The target is a protein containing a DUF1905 domain. Its binding site is a group of beta strands and their adjoining loops, which a 94-residue helical minibinder engages with its second and third helices.

Target sequence: MSKYEFDARIIKHEGLDAGYIEFPYVVEKEFGKKGQVKVKAFFDGLLYRGSLVKMGHDCHIIGLTKEICKKIGKNSGDIVHVIIEEDLEERTIEIPAELLERLSADGTAMELFEKLSYTHKKEYVQWIMSAKKEKTRIQQIEKAVEMIKNRRKEP

Starting binder sequence: GEKEIQEAKQKAMDKQDEIKNLQDELTDKAENKGKKPTKKQMKKLDKLMDELDSLVMRYKALLEENGKPMDALKKIQKVAIILLITEQELNNLQ

Predicted structure:
């Protein structure tokens, strides 16, 4: 996971209580995306979740709320120390511990599971977690491992 | 031409209105009903913000290609920053 560390000047437009900073890297090169990128940003060490957007600017920008500026004690024209990394939380799938254990016990099954798309991984996990009884859930985990080993992409 | 430029401008402004209406609804629920935005509502807002970004970039490109002044773009960008900040405020309620 790439981390970008730099100093930036806070820019505020006349009449706005909030500001933004410019991201000094080419987002397409760094993230492989043209549009909005969800990020974790640290402004003088204060964690803030936001988005890198272009909105007609020459570079991508990220907003600083009035609350953030107040907390770090800085205003328009001040330099803030910035650390940014991509926020992939929405793309992360929580794999049930029992499924992970069974996949890990069979390296072929784990390899094939890791090759599944985000959507297919999510479908298997949701199917397993839909079971109300633990015994049923364990049986579905066993079935999922066999389906994955047989290269089946969905339950 | 000029018609295409005005259509692009209007599309961006309409999208800004759509985003503001959703954000006003979400903000009202959070402030007056104690209901944080749902994951589904935030995903909808993210999609609308992506659409706005694309529309503003297209409008800018048309202005550049036709050698037009950037004054109206700057007004749109000012509103876009307000919408961005509000989206980030809502996102940090999670």
């Amino acid at each position: 996971m790439s981390k970008y560390e730099f100093d930036a000047r806070i820019i505020k437009h006349e009449g706005l209580d909030a500001g933004y900073i410019e991201f000094p890297y080419v987002v397409e090169k760094e993230f492989g995306k043209k549009g909005q990128v969800k990020v974790k940003a640290f402004f003088d060490g204060l964690l803030y979740r936001g988005s890198l957007v272009k909105m007609g600017h020459d570079c991508h920008i990220i907003g600083l709320t009035k609350e953030i500026c107040k907390k770090i004690g800085k205003n328009s024209g001040d330099i803030v120390h910035v650390i940014i990394e991509e926020d992939l939380e929405e793309r992360t799938i929580e794999i049930p511990a029992e499924l992970l254990e069974r996949l890990s016990a069979d390296g072929t099954a784990m390899e094939l599971f890791e090759k599944l798309s985000y959507t297919h991984k999510k479908e298997y996990v949701q199917w397993i977690m839909s079971a109300k009884k633990e015994k049923t859930r364990i049986q579905q985990i066993e079935k999922a491992v066999e389906m994955i080993k047989n290269r089946r992409k969905e339950p | 031409g000029e018609k295409e430029i005005q259509e692009a401008k209007q599309k961006a402004m309409d999208k800004q209105d759509e985003i503001k209406n959703l954000q006003d609804e979400l903000t009202d629920k959070a402030e007056n009903k104690g209901k944080k935005p749902t994951k589904k509502q935030m995903k909808k807002l993210d999609k609308l913000m992506d659409e706005l970004d694309s529309l503003v970039m297209r409008y800018k490109a048309l202005l550049e290609e036709n050698g037009k002044p950037m004054d109206a773009l700057k007004k749109i960008q000012k509103v876009a920053i307000i919408l961005l900040i509000t989206e980030q405020e809502l996102n940090n309620l999670q």

Binder helix 2 lies against target Q36, K38 and the loop from K54 to D58. Helix 3 shares that loop, then crosses the target from H13 and Y20 past G63 to Y48. Every structure and effect on binding here is a computed estimate, presumably reasonable, and none is a measurement. Each variant is compared with the parent sequence, the best design so far, and only improvements are carried forward.

Consider first D50H in helix 2, where the aspartate hydrogen bonds to target Q36, including its backbone. The predicted hold on the target is neither tighter nor looser, so D50 stays. Histidine rests against Q36 and makes a backbone hydrogen bond with it, which may be a fair exchange for what is lost.

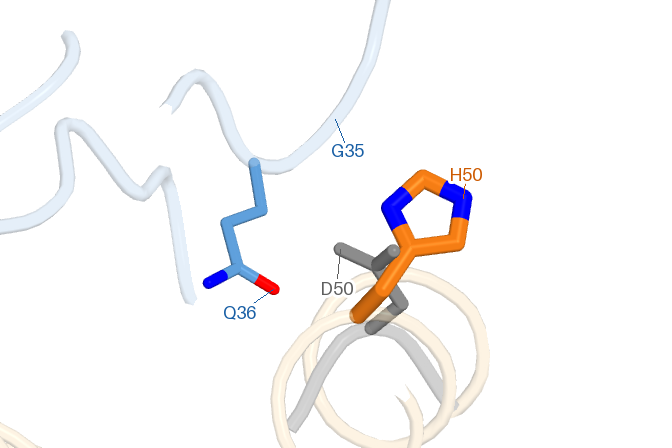
D50H beside target G35 and Q36, with the old side chain in gray, the new one in orange and target residues in blue. In every panel, a dashed line is a polar contact in that particular model; the discussion ignores those that don't recur across predictions.

D53Y replaces an aspartate that lies against target K54 and M55 and hydrogen bonds to their backbone. Under this change, predicted affinity goes down. Tyrosine reaches toward target K34 and G35, bonding to the K34 backbone, but the original bonds vanish and binder M57 loses the loop. A small carboxylate is well suited to accepting backbone hydrogen bonds, and the new contacts apparently cannot replace them.

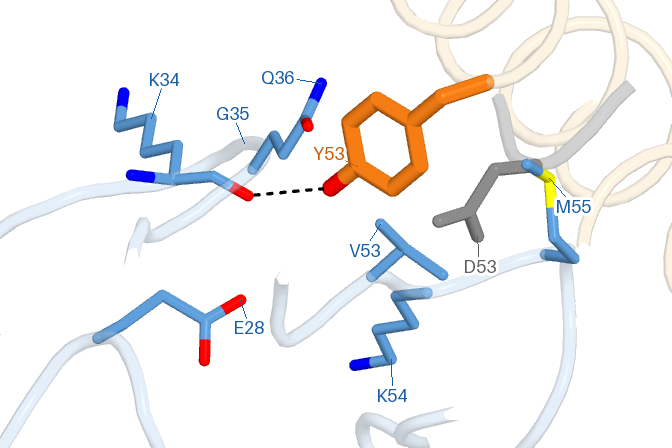
D53Y with target K34, G35, K54 and M55 among its neighbors.

In helix 3, I81F changes an isoleucine that touches target H13, Y20, H57 and I61. This variant's modelled binding outperforms the parent sequence, and F81 is carried forward. The ring keeps H13 and Y20 while trading the others for target L16, A18 and G19. A broad, flat side chain probably covers this patch better than a branched one.

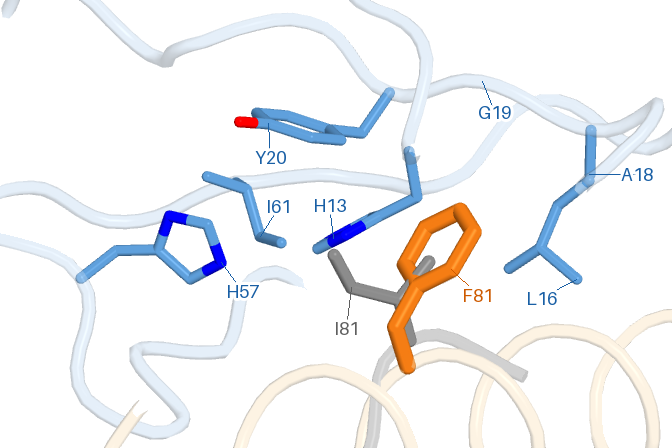
I81F among target H13, L16, A18, G19, Y20, H57 and I61.

D53F returns to the aspartate bonded to the backbone of target K54 and M55. With the parent sequence as reference, computed affinity decreases. Phenylalanine contacts target V53 and M55, but its side chain cannot hydrogen bond, and binder L52 loses touch with M55. Both aromatic replacements give up the same backbone bonds, suggesting that these matter more here than added surface.

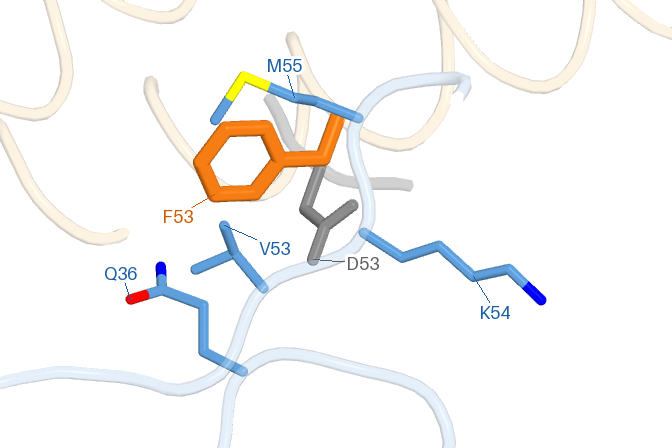
D53F near target Q36, V53, K54 and M55.

Q6E alters a helix 1 glutamine with no lasting target contact. Applied to this binder, it yields predicted binding equivalent to that of the parent sequence and is not kept. Glutamate does not engage the target either, so the added charge is probably too remote to matter.

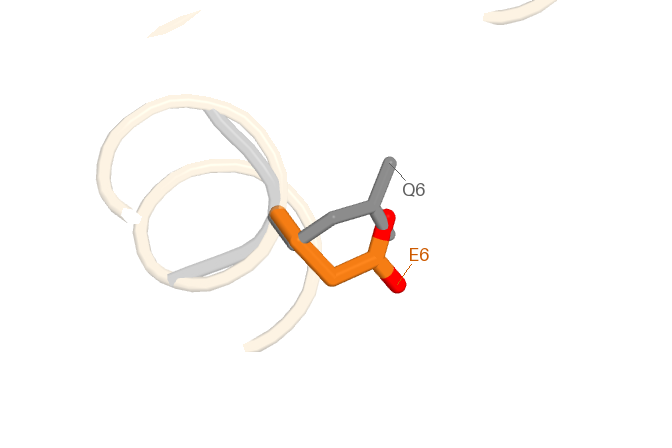
Q6E, with the old binder overlaid on the new pose and no target residue close enough to draw.

A80V enlarges a helix 3 alanine that sits against target M55. The expected effect is a looser hold. Valine still touches M55, so the contacts alone do not explain the result. Its branched side chain may crowd the methionine, and valine generally suits a helix less well than alanine.

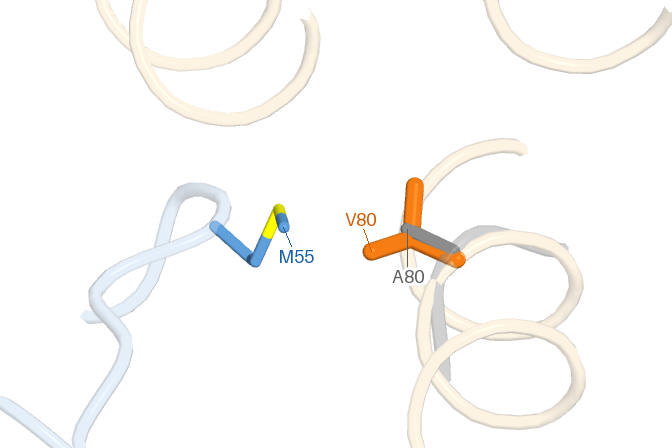
A80V next to target M55.

Near the end of helix 3, N92H replaces an asparagine resting on target Y48. Under this change, predicted affinity holds steady, and N92 remains. Histidine only grazes Y48, which suggests that close contact from this position contributes little.

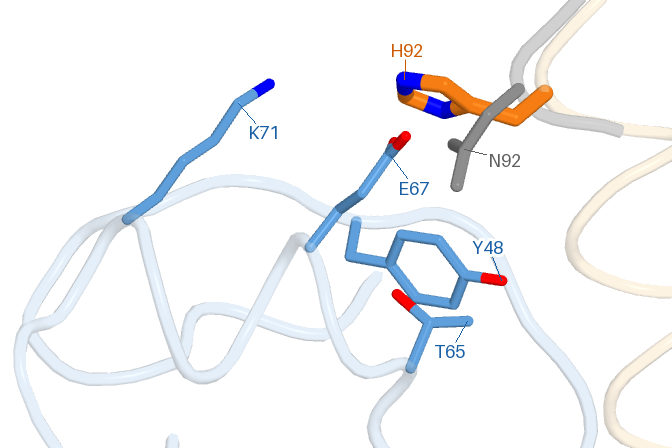
N92H with target Y48, T65, E67 and K71.

Q88W changes a helix 3 glutamine that hydrogen bonds to target Y48 and lies against Y48 and G63. The variant's computed binding underperforms the parent sequence. Tryptophan adds contact with target G50 and I62 but forfeits the hydrogen bond. This spot seems to prefer a slim polar group, a reminder that touching more residues need not mean fitting better.

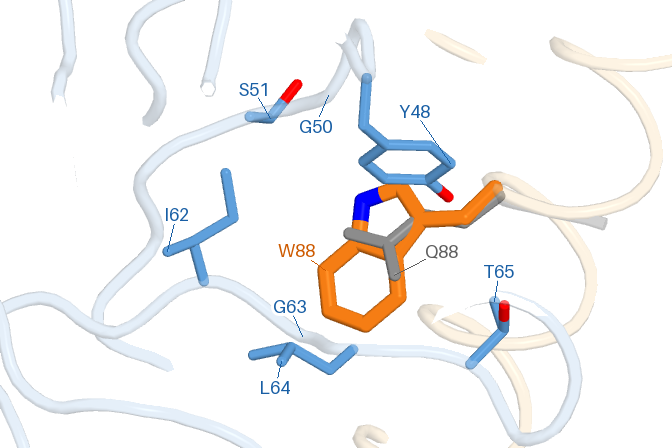
Q88W with target Y48, G50, I62, G63 and their neighbors.

L52E puts a charge in helix 2 where leucine contacts target M55. Relative to the parent sequence, predicted affinity decreases. Glutamate hardly reaches the methionine. The likely cost is the lost hydrophobic contact, since a carboxylate prefers water to a nonpolar neighbor.

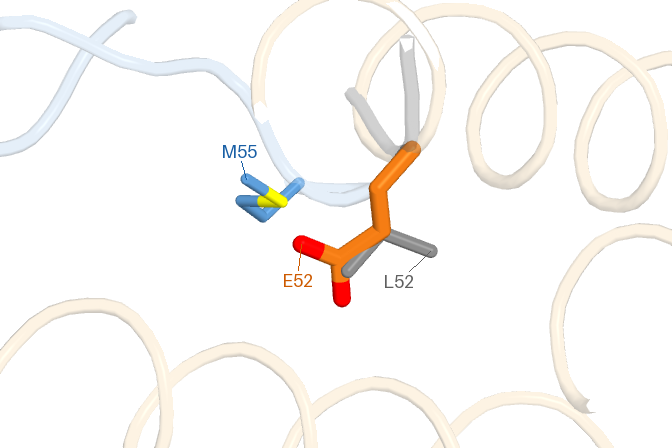
L52E beside target M55.

L52Y swaps the same leucine, against target M55, for an aromatic residue. It yields a binder predicted to match the parent sequence, so L52 stays. Tyrosine preserves the M55 contact. Taken together, the two variants suggest that this position needs nonpolar surface but is flexible about its shape.

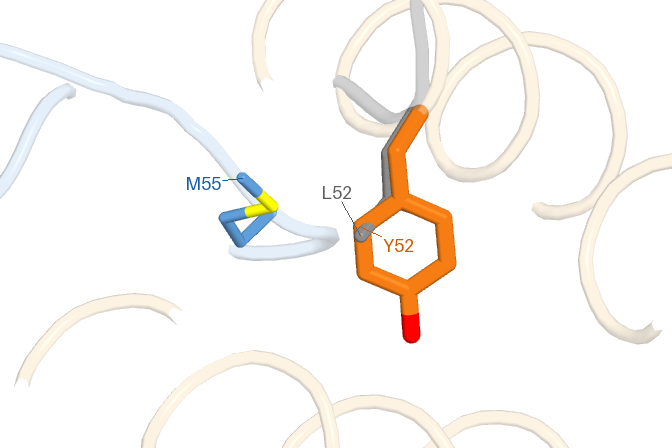
L52Y beside target M55, with the old binder overlaid on the new pose.

F81Y adds a hydroxyl to the ring that covers target H13, L16, A18, G19 and Y20. The modelled hold on the target becomes looser. Tyrosine retains these neighbors and even hydrogen bonds to the G19 backbone, while binder K78 loses its bond to the backbone of target E14. The new bond may not repay both that loss and the cost of stripping water from the hydroxyl.

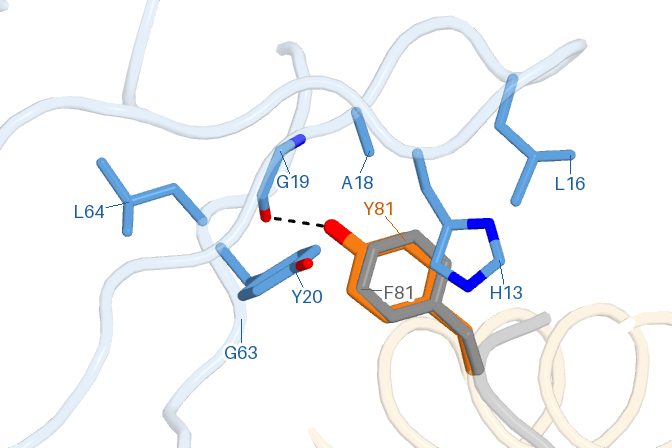
F81Y amid target residues including H13, L16, A18, G19 and Y20.

N91M replaces a helix 3 asparagine that only brushes target K38. Under this change, predicted affinity goes up, and M91 joins the parent sequence. Methionine settles against target R49 and G50, and binder D46 gains a hydrogen bond to target Q36. The longer, flexible side chain probably reaches strand surface that asparagine leaves uncovered.

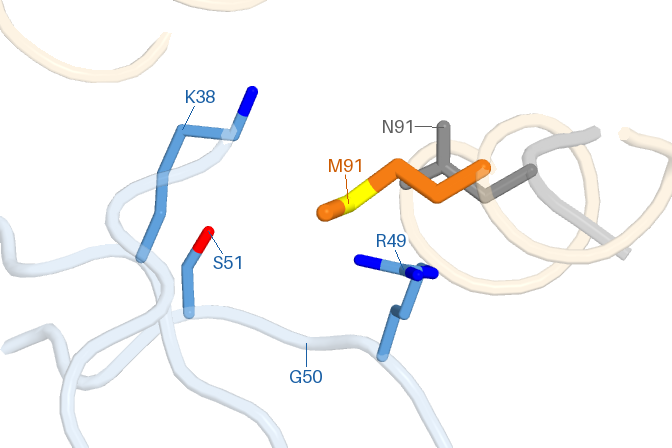
N91M with target K38, R49, G50 and S51.

Q77M changes a helix 3 glutamine that touches target G56 and hydrogen bonds to its backbone. This variant is predicted to outperform the parent sequence, and M77 is kept. Methionine gives up the bond but lies against both G56 and H57 of the target. Nonpolar packing here seems worth more than a hydrogen bond that water could also supply.

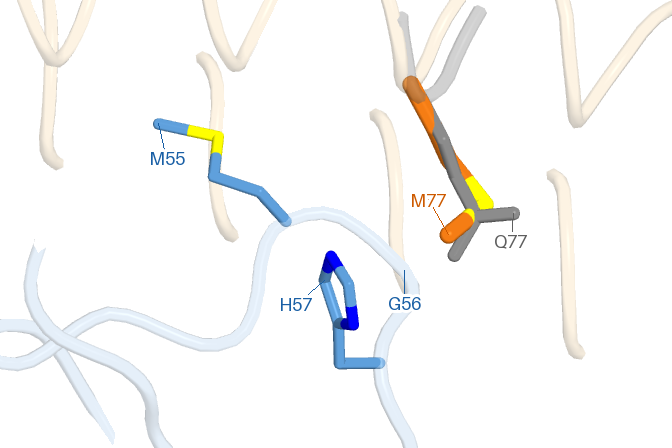
Q77M alongside target M55, G56 and H57.

M77G removes the side chain that now meets target G56 and H57. Compared with the parent sequence, computed affinity decreases. Glycine makes only glancing contact with target H13 and M55, and binder K78 loses its bond to target E14. This supports a packing role for methionine, although glycine may also destabilize the helix.

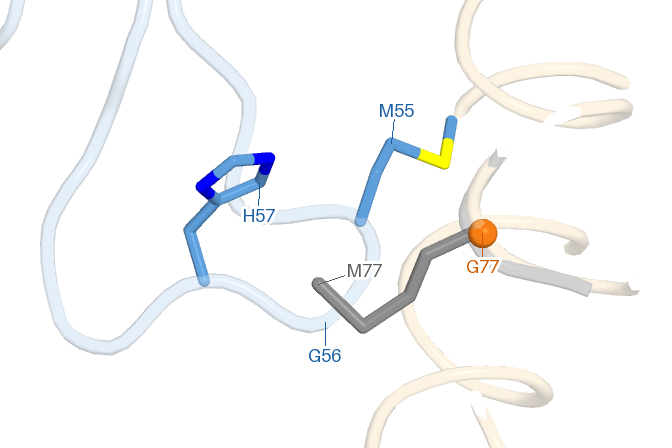
M77G alongside target M55, G56 and H57.

D50E lengthens the aspartate that leans on target Q36 and bonds to its backbone. The result is a binder expected to equal the parent sequence, and D50 is retained. Glutamate touches Q36 without the hydrogen bond. As with histidine, staying in contact appears to be enough.

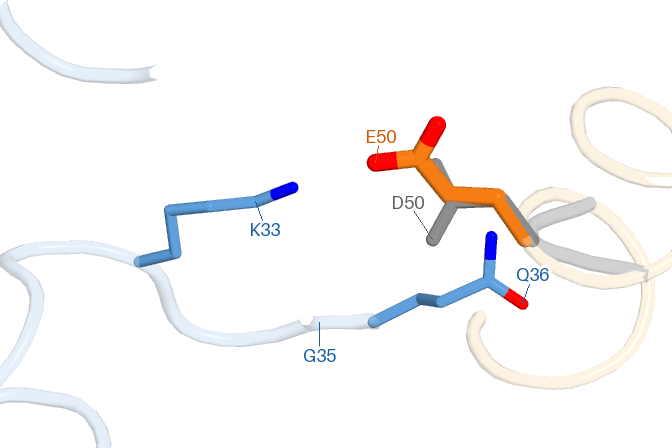
D50E near target K33, G35 and Q36.

D46Q neutralizes a helix 2 aspartate that forms a salt bridge with target K38 and hydrogen bonds with target Q36. The predicted effect is a looser hold. Glutamine still touches K38, but the salt bridge and the Q36 bonds are gone. Lost charge pairing is a plausible cause, though this variant cannot separate it from the lost hydrogen bonds.

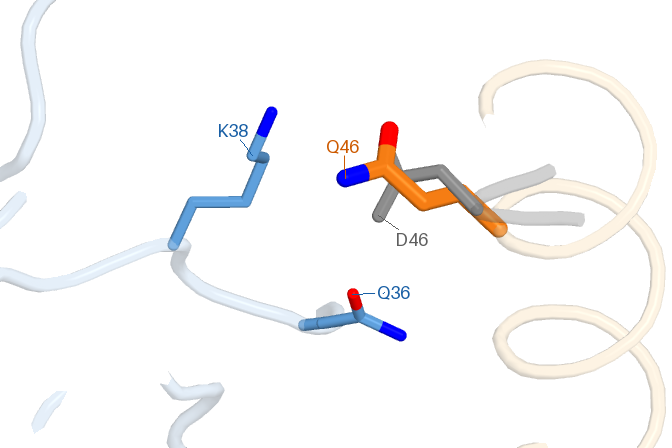
D46Q with target Q36 and K38.

K60T shortens a helix 2 lysine that pairs with target D58, lies against target G56 and bonds to the G56 backbone. Under this change, modelled affinity goes down. Threonine scarcely meets G56 and makes neither polar interaction, while binder M57 loses contact with target K54 and G56. The position probably needs both the reach and the positive charge of lysine.

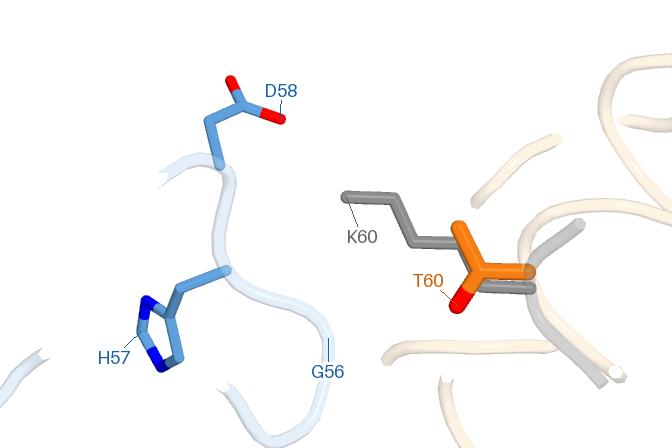
K60T with target G56, H57 and D58.

The best design overall carries I81F, N91M and Q77M. It is predicted to bind far better than the starting sequence, and its interface is modelled with confidence.

Final binder sequence: GEKEIQEAKQKAMDKQDEIKNLQDELTDKAENKGKKPTKKQMKKLDKLMDELDSLVMRYKALLEENGKPMDALKKIMKVAFILLITEQELMNLQ

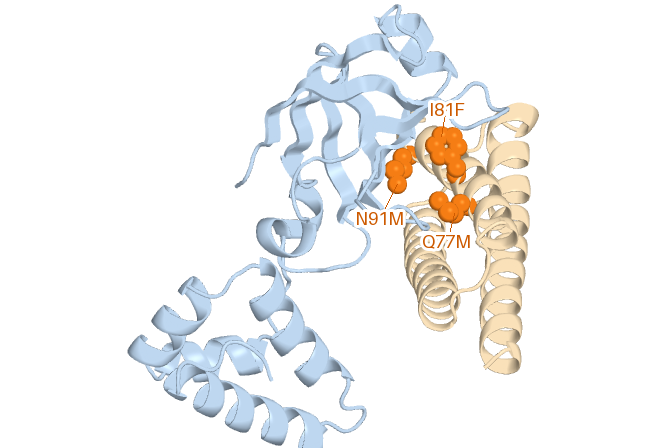
The whole final complex, with the target in pale blue, the binder in pale orange and side chains that differ from the start as orange spheres.

Along binder helix 3, the predictions favor sizeable nonpolar side chains: methionine at 77 against target G56 and H57, phenylalanine at 81 over the patch from target H13 to Y20, and methionine at 91 against target R49 and G50. Around target M55, they favor a small alanine at binder position 80 and leucine or tyrosine at 52.

Elsewhere they favor well-placed polar groups. Binder D46 pairs with target K38, binder K60 pairs with target D58, binder D53 bonds to the backbone of target K54 and M55, and binder Q88 offers a slim polar side chain near target G63. Binder positions 6, 50 and 92 tolerate the replacements tried. The changes to avoid, according to the predictions, are aromatic rings at 53, tryptophan at 88, a hydroxyl on the ring at 81, valine at 80, glycine at 77, a negative charge at 52, and removal of either salt bridge.